# Substitutions in a minibinder against a putative bacterial zinc protease

The target is a bacterial putative ATP-dependent zinc protease domain-containing protein, and the sequence used may be a single domain of it. The binder is a 64-residue minibinder. Every complex here is modelled and every binding outcome is predicted from those models, not measured.

Target: MSASECIGWREWARLPELGIDAIKVKVDTGARTSALHAFEVKTFMQDGREWVRFRIHPLQNNTELECECVCPVLDRRQVSDSGGHREERVVIQADIEMGGRRWPIEITLTDRETMKFRMLLGRTAMKGLHVDPQASFLLGGNQRESL

Starting design: QFHRTLRFKNGRPPDRRLTRYLAHPRARVSDRIYRDKNGNRVFEIRVTINGKTQVFRYIVEKAQ

The two are predicted to dock like this:
């Protein structure tokens, strides 16, 4: 991310490595690390390396399809949820794509459903970005394109 | 580095033909989601058994 760019408080994003073609992200400047709703999260060891298997919903408006993903564990992190409870979350690294730019971010996996957003974009994913708290979807992507 | 597989909720496809094909021990599966020319979002799953491929398509989001 080399140039300054402004994003709204919510944006459309892609997570190509996870098969997510369109997901609404809520920008959360109160969170250090991004979070993604995932379920049936289980870790395992293979060849001396820790891996995580988890499921996500690849479509914004359909829960009948689920995507099972397997990738290396990057880290385990203590995080505080919106209710003030601390929990340990598995962290993965995956590319996010927004506004035609693609870069790696760290994502915590949480099985707690957040209301209208399956993904929160945290501060570490926003290097070089400015947030306009009164704007939405500044990076393109409208309802027709995101479908 | 990433391995991913699309599945229907509870592992149950919407029709019995797909269920039978997916249960075959030598089935090889590939899948994708794409937009058709009417703007619908389609889940396509290809099941190959002994060199023969069957294709199943399901509309998972209708055009607005």
């Amino acid at each position: 991310m080399s140039a300054s760019e402004c994003i709204g408080w919510r944006e459309w994003a892609r997570l190509p490595e996870l098969g997510i073609d369109a997901i609404k992200v809520k920008v959360d400047t109160g969170a250090r690390t991004s979070a993604l709703h995932a379920f049936e999260v289980k870790t395992f060891m293979q060849d001396g390396r820790e891996w995580v298997r988890f499921r996500i919903h690849p479509l914004q408006n359909n829960t009948e399809l689920e995507c099972e993903c397997v990738c290396p564990v990057l880290d385990r992190r203590q995080v505080s949820d919106s209710g003030g409870h601390r929990e340990e979350r598995v962290v993965i690294q995956a590319d996010i794509e927004m506004g035609g730019r693609r870069w790696p971010i760290e994502i915590t996996l949480t099985d707690r459903e957040t209301m209208k957003f399956r993904m929160l974009l945290g501060r570490t994913a926003m290097k070089g970005l400015h947030v306009d708290p009164q704007a939405s979807f500044l990076l393109g992507g409208n309802q027709r394109e995101s479908l | 580095q990433f391995h991913r597989t699309l599945r229907f909720k509870n592992g149950r496809p919407p029709d019995r033909r797909l269920t039978r094909y997916l249960a075959h021990p030598r089935a090889r599966v590939s899948d994708r989601i794409y937009r058709d020319k009417n703007g619908n979002r389609v889940f396509e799953i290809r099941v190959t058994i002994n060199g023969k491929t069957q294709v199943f398509r399901y509309i998972v989001e209708k055009a607005q």

The binder's first strand lies edge to edge with a target strand. Binder His3, Thr5, Arg7 and the following loop residue Lys9 form backbone hydrogen bonds with target Val70, Glu68, Glu66 and Glu64, respectively. The intervening side chains also reach the target: Phe2 rests against target Glu17, Leu18, Cys71 and Ala94, Arg4 against target Leu18, Gly19 and Cys67, Leu6 against target Pro58 and Cys67, and Phe8 against target Leu65. The binder's other strands meet target Asp21, Leu59, Leu65 and Leu147, among others.

Each mutant is made from and compared with the template, the best design so far. Residues belong to the binder unless identified as the target's.

## 1. F43L

F43L is favored by the calculation and becomes the template. On the third strand, leucine keeps the phenylalanine's contact with target Leu65, so an aromatic ring seems unnecessary. Elsewhere, Arg7 settles against target Arg55 and Glu66, and Arg35 hydrogen-bonds to target Asn142, while Leu6 leaves target Cys67. The smaller side chain may let the sheet seat better.

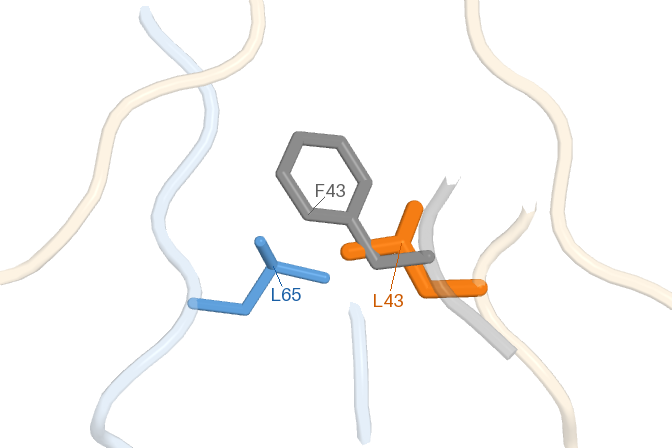
F43L beside target Leu65, with the old side chain gray, the new one orange and the target residue blue. Only one of the repeated predictions is pictured each time, with dashes for its possible hydrogen bonds; the discussion ignores those that don't recur across predictions.

## 2. H3I/L6Y/I33T

H3I/L6Y/I33T is predicted to strengthen binding, and all three substitutions carry forward. Leu6 touches only target Leu65 in the template, whereas tyrosine spans target Pro58, Leu65 and Cys67, a largely nonpolar patch suited to a broad ring. Ile3 retains the backbone pairing. On the second strand, Thr33 gives up target Leu59 and only grazes target Asn62. The binder also shifts, and no single substitution can be credited.

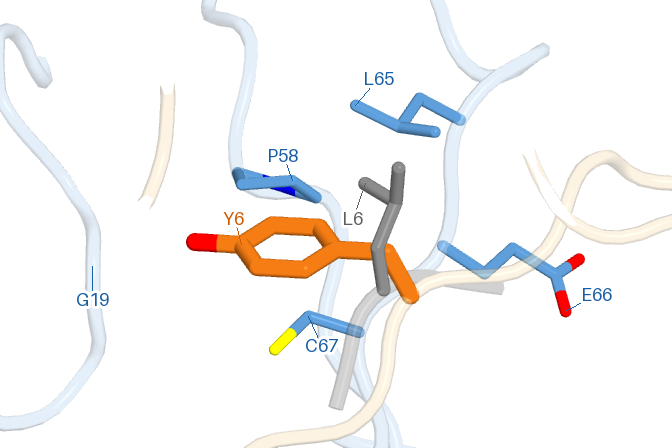
L6Y among target Gly19, Pro58, Leu65, Glu66 and Cys67.

## 3. D31N/R57P

For D31N/R57P the predicted effect is positive, making this the new template. Asn31 removes a negative charge from the second strand and stays against target Leu59, but loses the aspartate's hydrogen bond to target Asn62. Position 57, on the fourth strand, has no lasting target contact before or after. The contacts do not explain the gain.

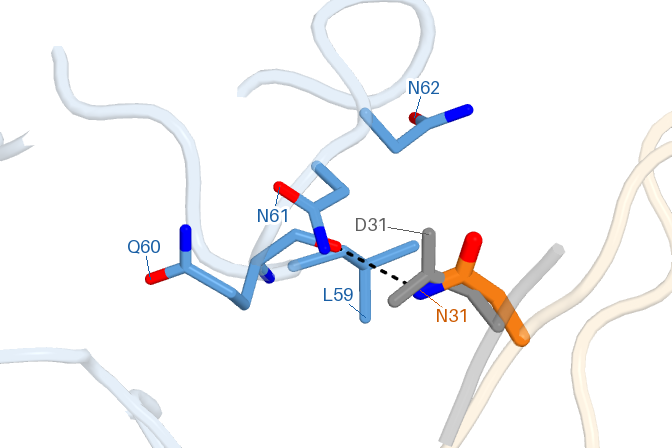
D31N near target Leu59, Gln60, Asn61 and Asn62.

## 4. Q1Y/R28W

Q1Y/R28W is far less likely to bind, by the model. Tyr1 lies against target Trp51, which glutamine only brushes. On the second strand, Trp28 loses the arginine's salt bridge with target Asp21 and its contact with target Arg14, finding little in exchange. The lost charge pair is a plausible cause, though not isolated. The template stays.

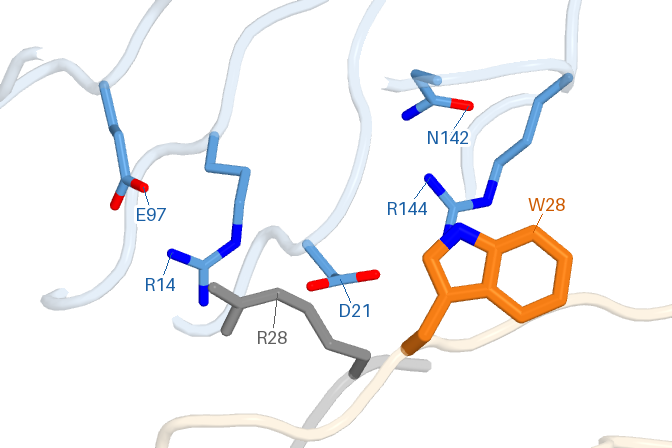
R28W with target Arg14, Asp21, Glu97, Asn142 and Arg144.

## 5. Y58S/E61G

The Y58S/E61G mutant is more likely to bind, by the model, and takes over as template. The fourth strand sheds an aromatic ring and a negative charge. Neither position holds a steady target contact on either side of this change, so the reason is unclear.

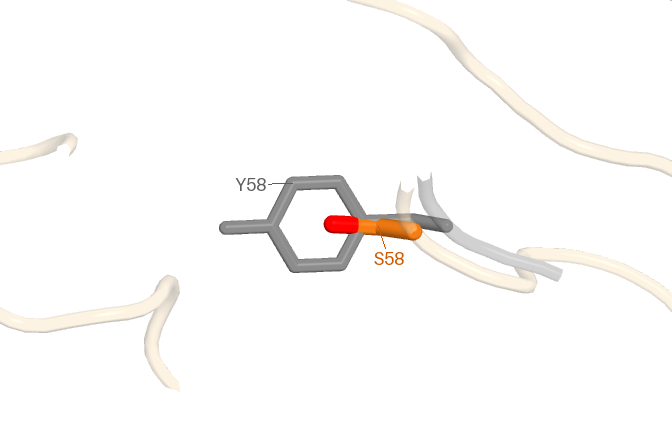
Y58S, with no target residue close enough to draw.

## 6. R4L/V29A

R4L/V29A is predicted to weaken binding and is dropped. In the template, Arg4 hydrogen-bonds to the backbone of target Pro16 while lying along target Leu18, Gly19 and Cys67. Leucine reaches target Leu18, Cys67 and Cys69, but its side chain cannot donate that bond. Ala29 keeps the valine's backbone hydrogen bond to target Asp21 without its packing there. Either loss could matter.

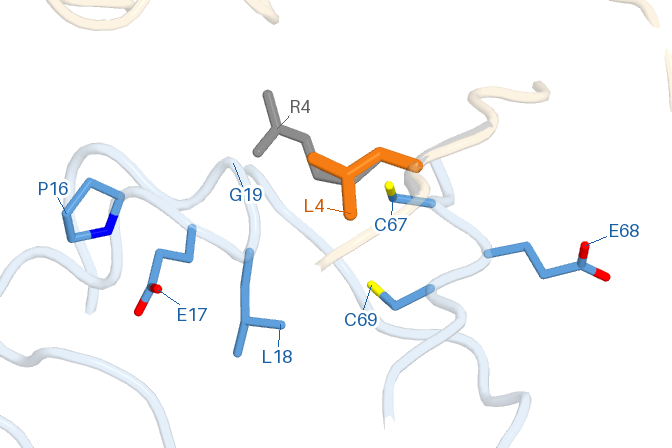
R4L between target Pro16 to Gly19 and Cys67 to Cys69.

## 7. N50D

N50D leaves predicted binding about the same, and the template keeps asparagine. This loop position makes no steady contact as either amide or acid, which probably explains why the added charge matters little.

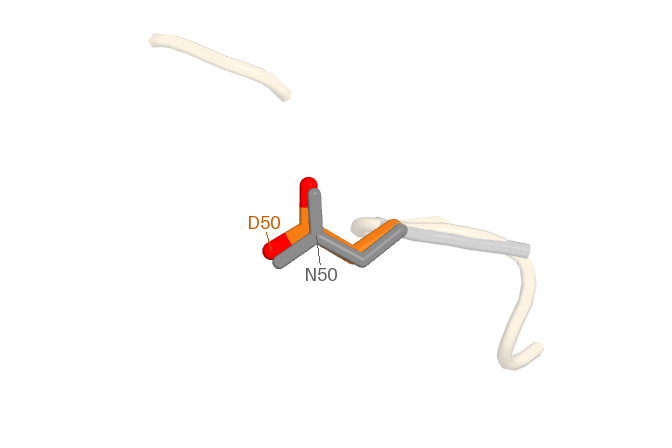
N50D, with no target residue within drawing range.

## 8. R4E/K9G

R4E/K9G is strongly disfavored by the calculation and is discarded. The binder adopts a different pose. Glu4, with its charge reversed, loses all the arginine's contacts and merely skims target Met45. Gly9 makes a backbone hydrogen bond to target Glu68 in place of the pairing with target Glu64. Together the substitutions appear to upset the alignment of the strands.

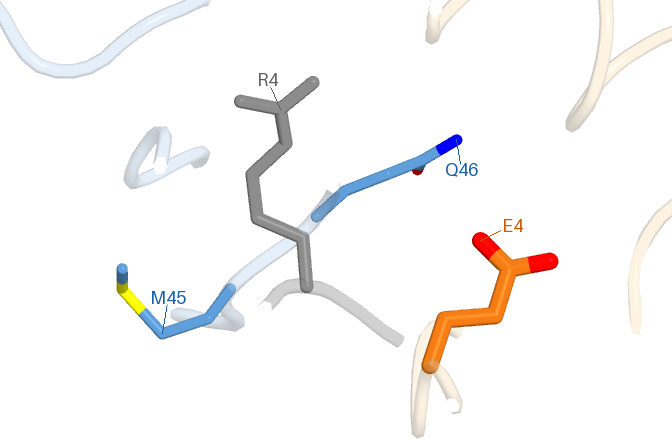
R4E near target Met45 and Gln46, with the old binder laid onto the new pose.

## 9. K37A

The predicted effect of K37A is neutral, so the template is unchanged. Neither lysine nor alanine engages the target steadily from this loop, and the long charged side chain seems dispensable.

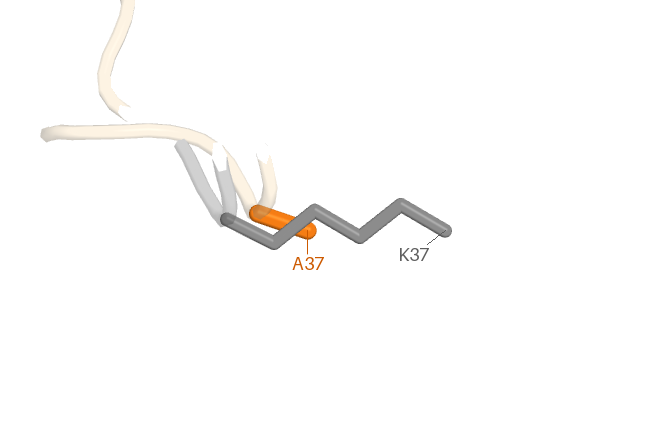
K37A, with no target residue near enough to show.

## 10. Q1I/K9F

Q1I/K9F is predicted to weaken binding greatly and is not kept. Ile1, like glutamine, only brushes target Val70, Cys71 and Pro72. Phe9 preserves both backbone pairing and packing with target Glu64, so the contacts hardly account for the drop. Removing a positive charge beside an acidic stretch of the target is one possible cause.

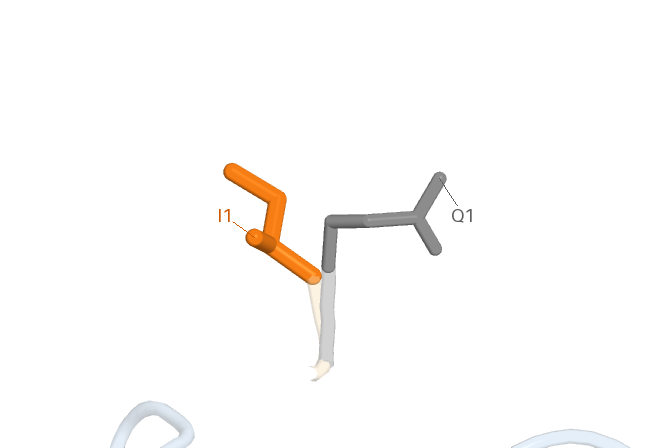
Q1I, with no target residue close enough to draw.

## 11. I3H/S58D

With I3H/S58D, the design is less likely to bind, by the model, and the template stands. His3 makes the same backbone bond to target Val70 as isoleucine. Asp58 adds a negative charge to the fourth strand but, like serine, has no steady target partner. Neither site's contacts explain the decline.

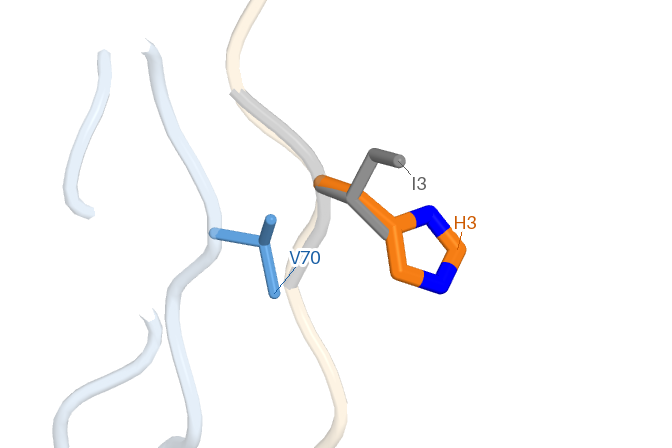
I3H beside target Val70.

## 12. R28K/L43P

For R28K/L43P the predicted effect is strongly negative, and neither substitution is retained. Lys28 loses the salt bridge with target Asp21 yet remains near the like charge of target Arg14. Pro43 gives up the leucine's contact, now with target Asn62. Val29 also leaves target Asp21, and Arg41 loses its salt bridge with target Glu64. Proline lacks a backbone amide hydrogen and may distort the third strand, but its share cannot be separated.

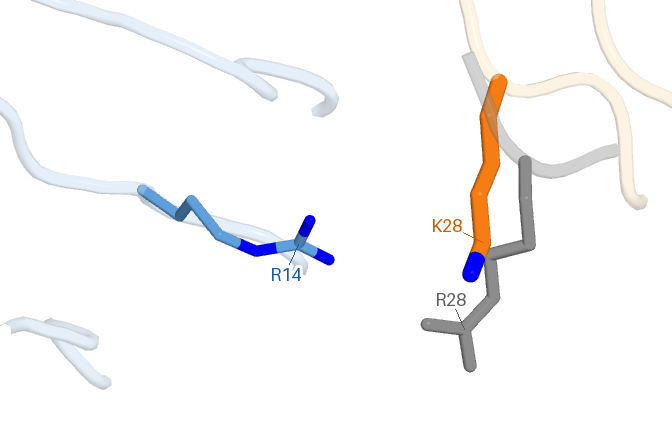
R28K near target Arg14, with the old binder laid onto the new pose.

## 13. R4T

R4T is disfavored by the calculation, so arginine stays. Like leucine earlier, threonine touches target Leu18, Cys67 and Cys69 but misses target Gly19 and the hydrogen bond to target Pro16. This single substitution suggests that the arginine's reach and hydrogen-bonding tip are useful here.

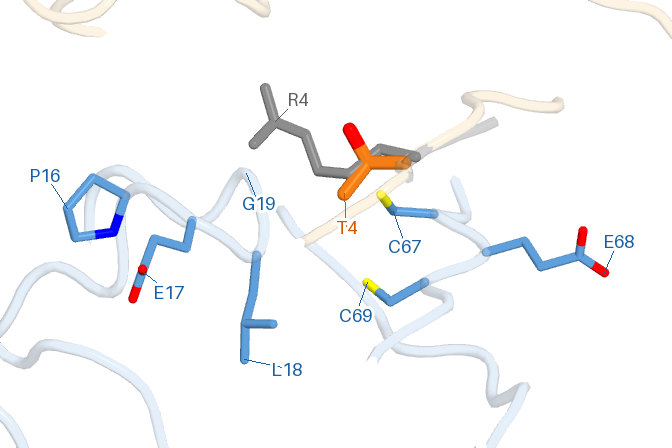
R4T with target Pro16 to Gly19 and Cys67 to Cys69.

## 14. I3H

I3H alone is about as likely to bind as the template, by the model, and Ile3 remains. The bond to target Val70 uses the backbone, which both residues supply. This points to S58D as the likely liability in mutant 11, and suggests that H3I contributes little in mutant 2.

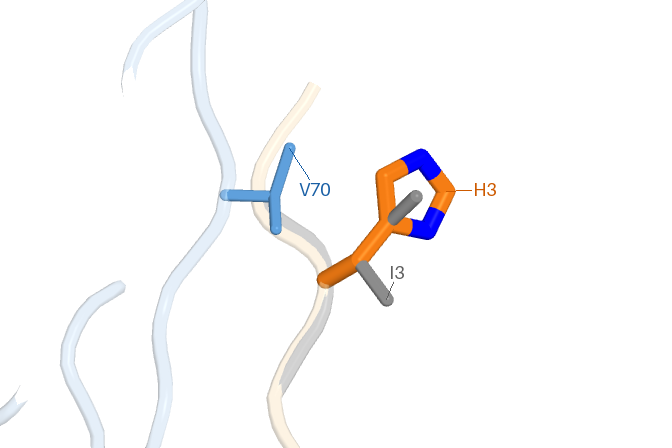
I3H next to target Val70.

## 15. I3H/K37A

I3H/K37A is neither favored nor disfavored by the calculation and is not adopted. His3 keeps the pairing with target Val70, and Ala37 stays off the interface. Lys9 picks up a contact with target Thr63, but the two individually neutral substitutions remain neutral together.

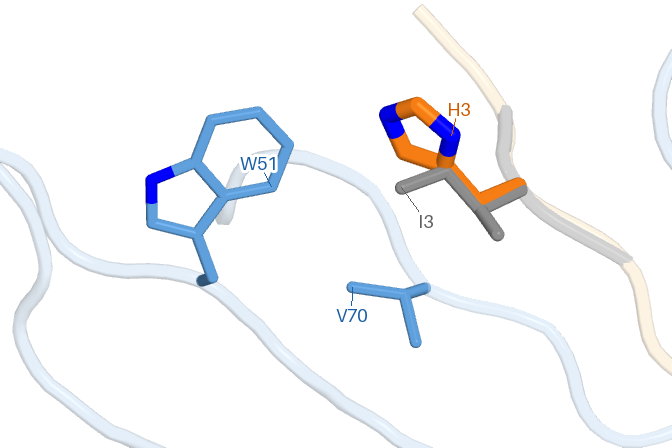
I3H with target Trp51 and Val70.

## 16. F2H/R7Y/R41K

F2H/R7Y/R41K has essentially no predicted effect, leaving the template in place. His2 loses the phenylalanine's nonpolar contacts with target Leu18 and Ala94 but hydrogen-bonds to the backbone of target Gln93. Tyr7 keeps the strand pairing and lays its ring against target Arg55 and Glu68. Lys41 preserves the salt bridge with target Glu64. Gains and losses may cancel, or each may be small.

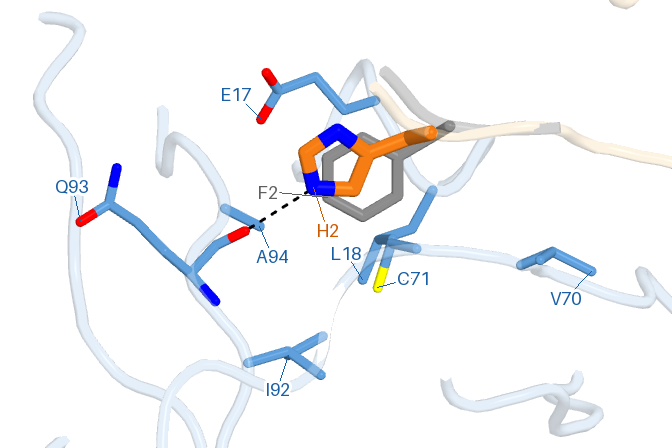
F2H among target Glu17, Leu18, Cys71, Gln93 and Ala94.

## 17. R4K/L43I

R4K/L43I makes the design much less likely to bind, by the model, and is set aside. Lys4 still hydrogen-bonds to target Pro16 but no longer covers target Leu18 and Cys67. The beta-branched Ile43 scarcely reaches target Asn62. As in mutant 12, Val29 parts from target Asp21 and Arg41 from target Glu64, hinting that Leu43 helps position the sheet. Both substitutions may contribute.

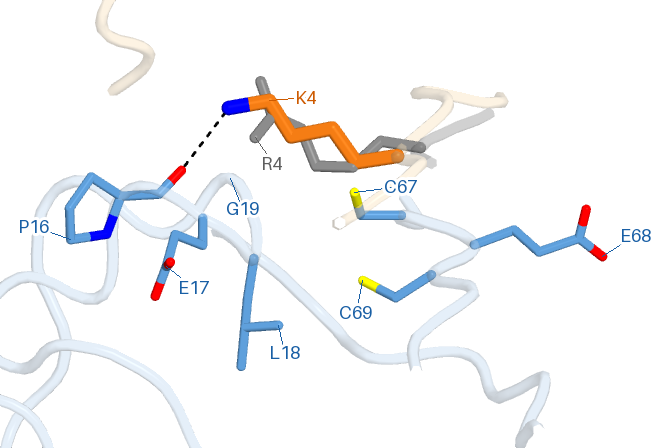
R4K alongside target Pro16 to Gly19 and Cys67 to Cys69.

## 18. R4T/R28Q/P57R

R4T/R28Q/P57R is heavily disfavored by the calculation, and the template holds. Thr4 hydrogen-bonds to the backbone of target Glu17 instead of Pro16, and loses target Leu18 and Gly19. Neutral Gln28 cannot form the salt bridge with target Asp21, while Arg57 finds no steady partner. The drop exceeds that of R4T alone, consistent with an added cost at position 28, although P57R could also play a part.

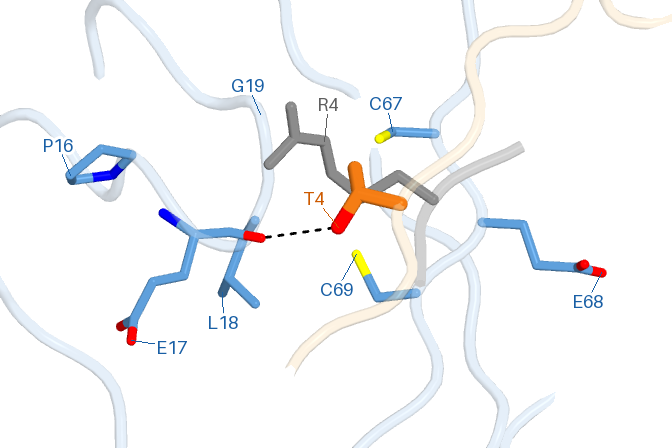
R4T near target Pro16 to Gly19 and Cys67 to Cys69.

## 19. Y6R/N31L

Y6R/N31L is predicted to weaken binding and does not carry forward. Arg6 keeps the tyrosine's contacts with target Leu65 and Cys67, adding a hydrogen bond to the backbone of target Gly19 and a salt bridge with target Asp21. However, Arg28 loses its own bridge to that aspartate, so the arginines may compete. Leu31 trades target Leu59 for the polar target Asn61 and Asn62, perhaps a poor match for a nonpolar side chain.

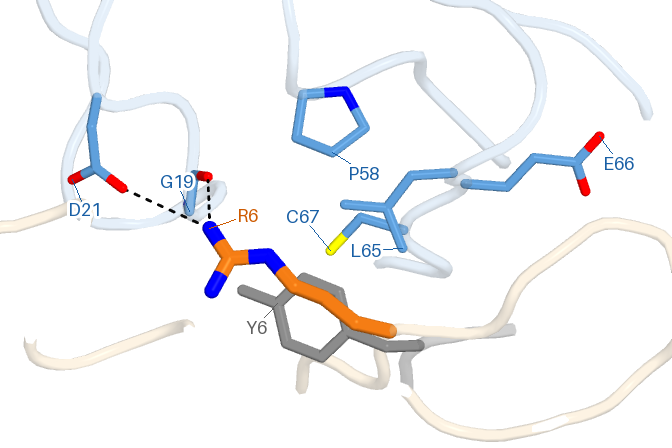
Y6R among target Gly19, Asp21, Pro58, Leu65, Glu66 and Cys67.

## The best design

Mutant 5 is the best overall and is far more likely to bind than the starting design, by the model. It carries H3I/L6Y/D31N/I33T/F43L/R57P/Y58S/E61G, and its interface is predicted with confidence.

Final design: QFIRTYRFKNGRPPDRRLTRYLAHPRARVSNRTYRDKNGNRVLEIRVTINGKTQVFPSIVGKAQ

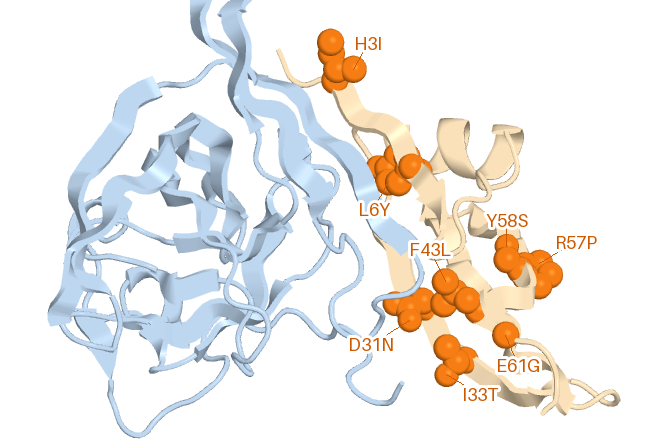
The final complex, with the target pale blue, the binder pale orange and side chains that differ from the start as orange spheres.

## What this target wants from a binder

The predictions favor a strand whose positions 3, 5, 7 and 9 pair through the backbone with target Val70, Glu68, Glu66 and Glu64. Between them, the best design uses large side chains: Phe2, Tyr6 and Phe8 cover largely nonpolar surface, while Arg4 both lies along target Leu18 and Cys67 and hydrogen-bonds to target Pro16. Beyond that strand, the favored arrangement has Arg28 and Val29 at target Asp21, Asn31 at target Leu59, a positive residue at position 41 for target Glu64, and leucine at position 43. Only the preferences for Arg4 and Leu43 rest on single substitutions.

The calculation tolerates His3, Ala37, Asp50 and the combination F2H/R7Y/R41K. It disfavors shortening Arg4 and probably an aspartate at position 58. On the evidence of combined substitutions, the predictions also argue against breaking the Arg28 salt bridge, replacing Lys9 with glycine or phenylalanine, and putting proline or isoleucine at position 43.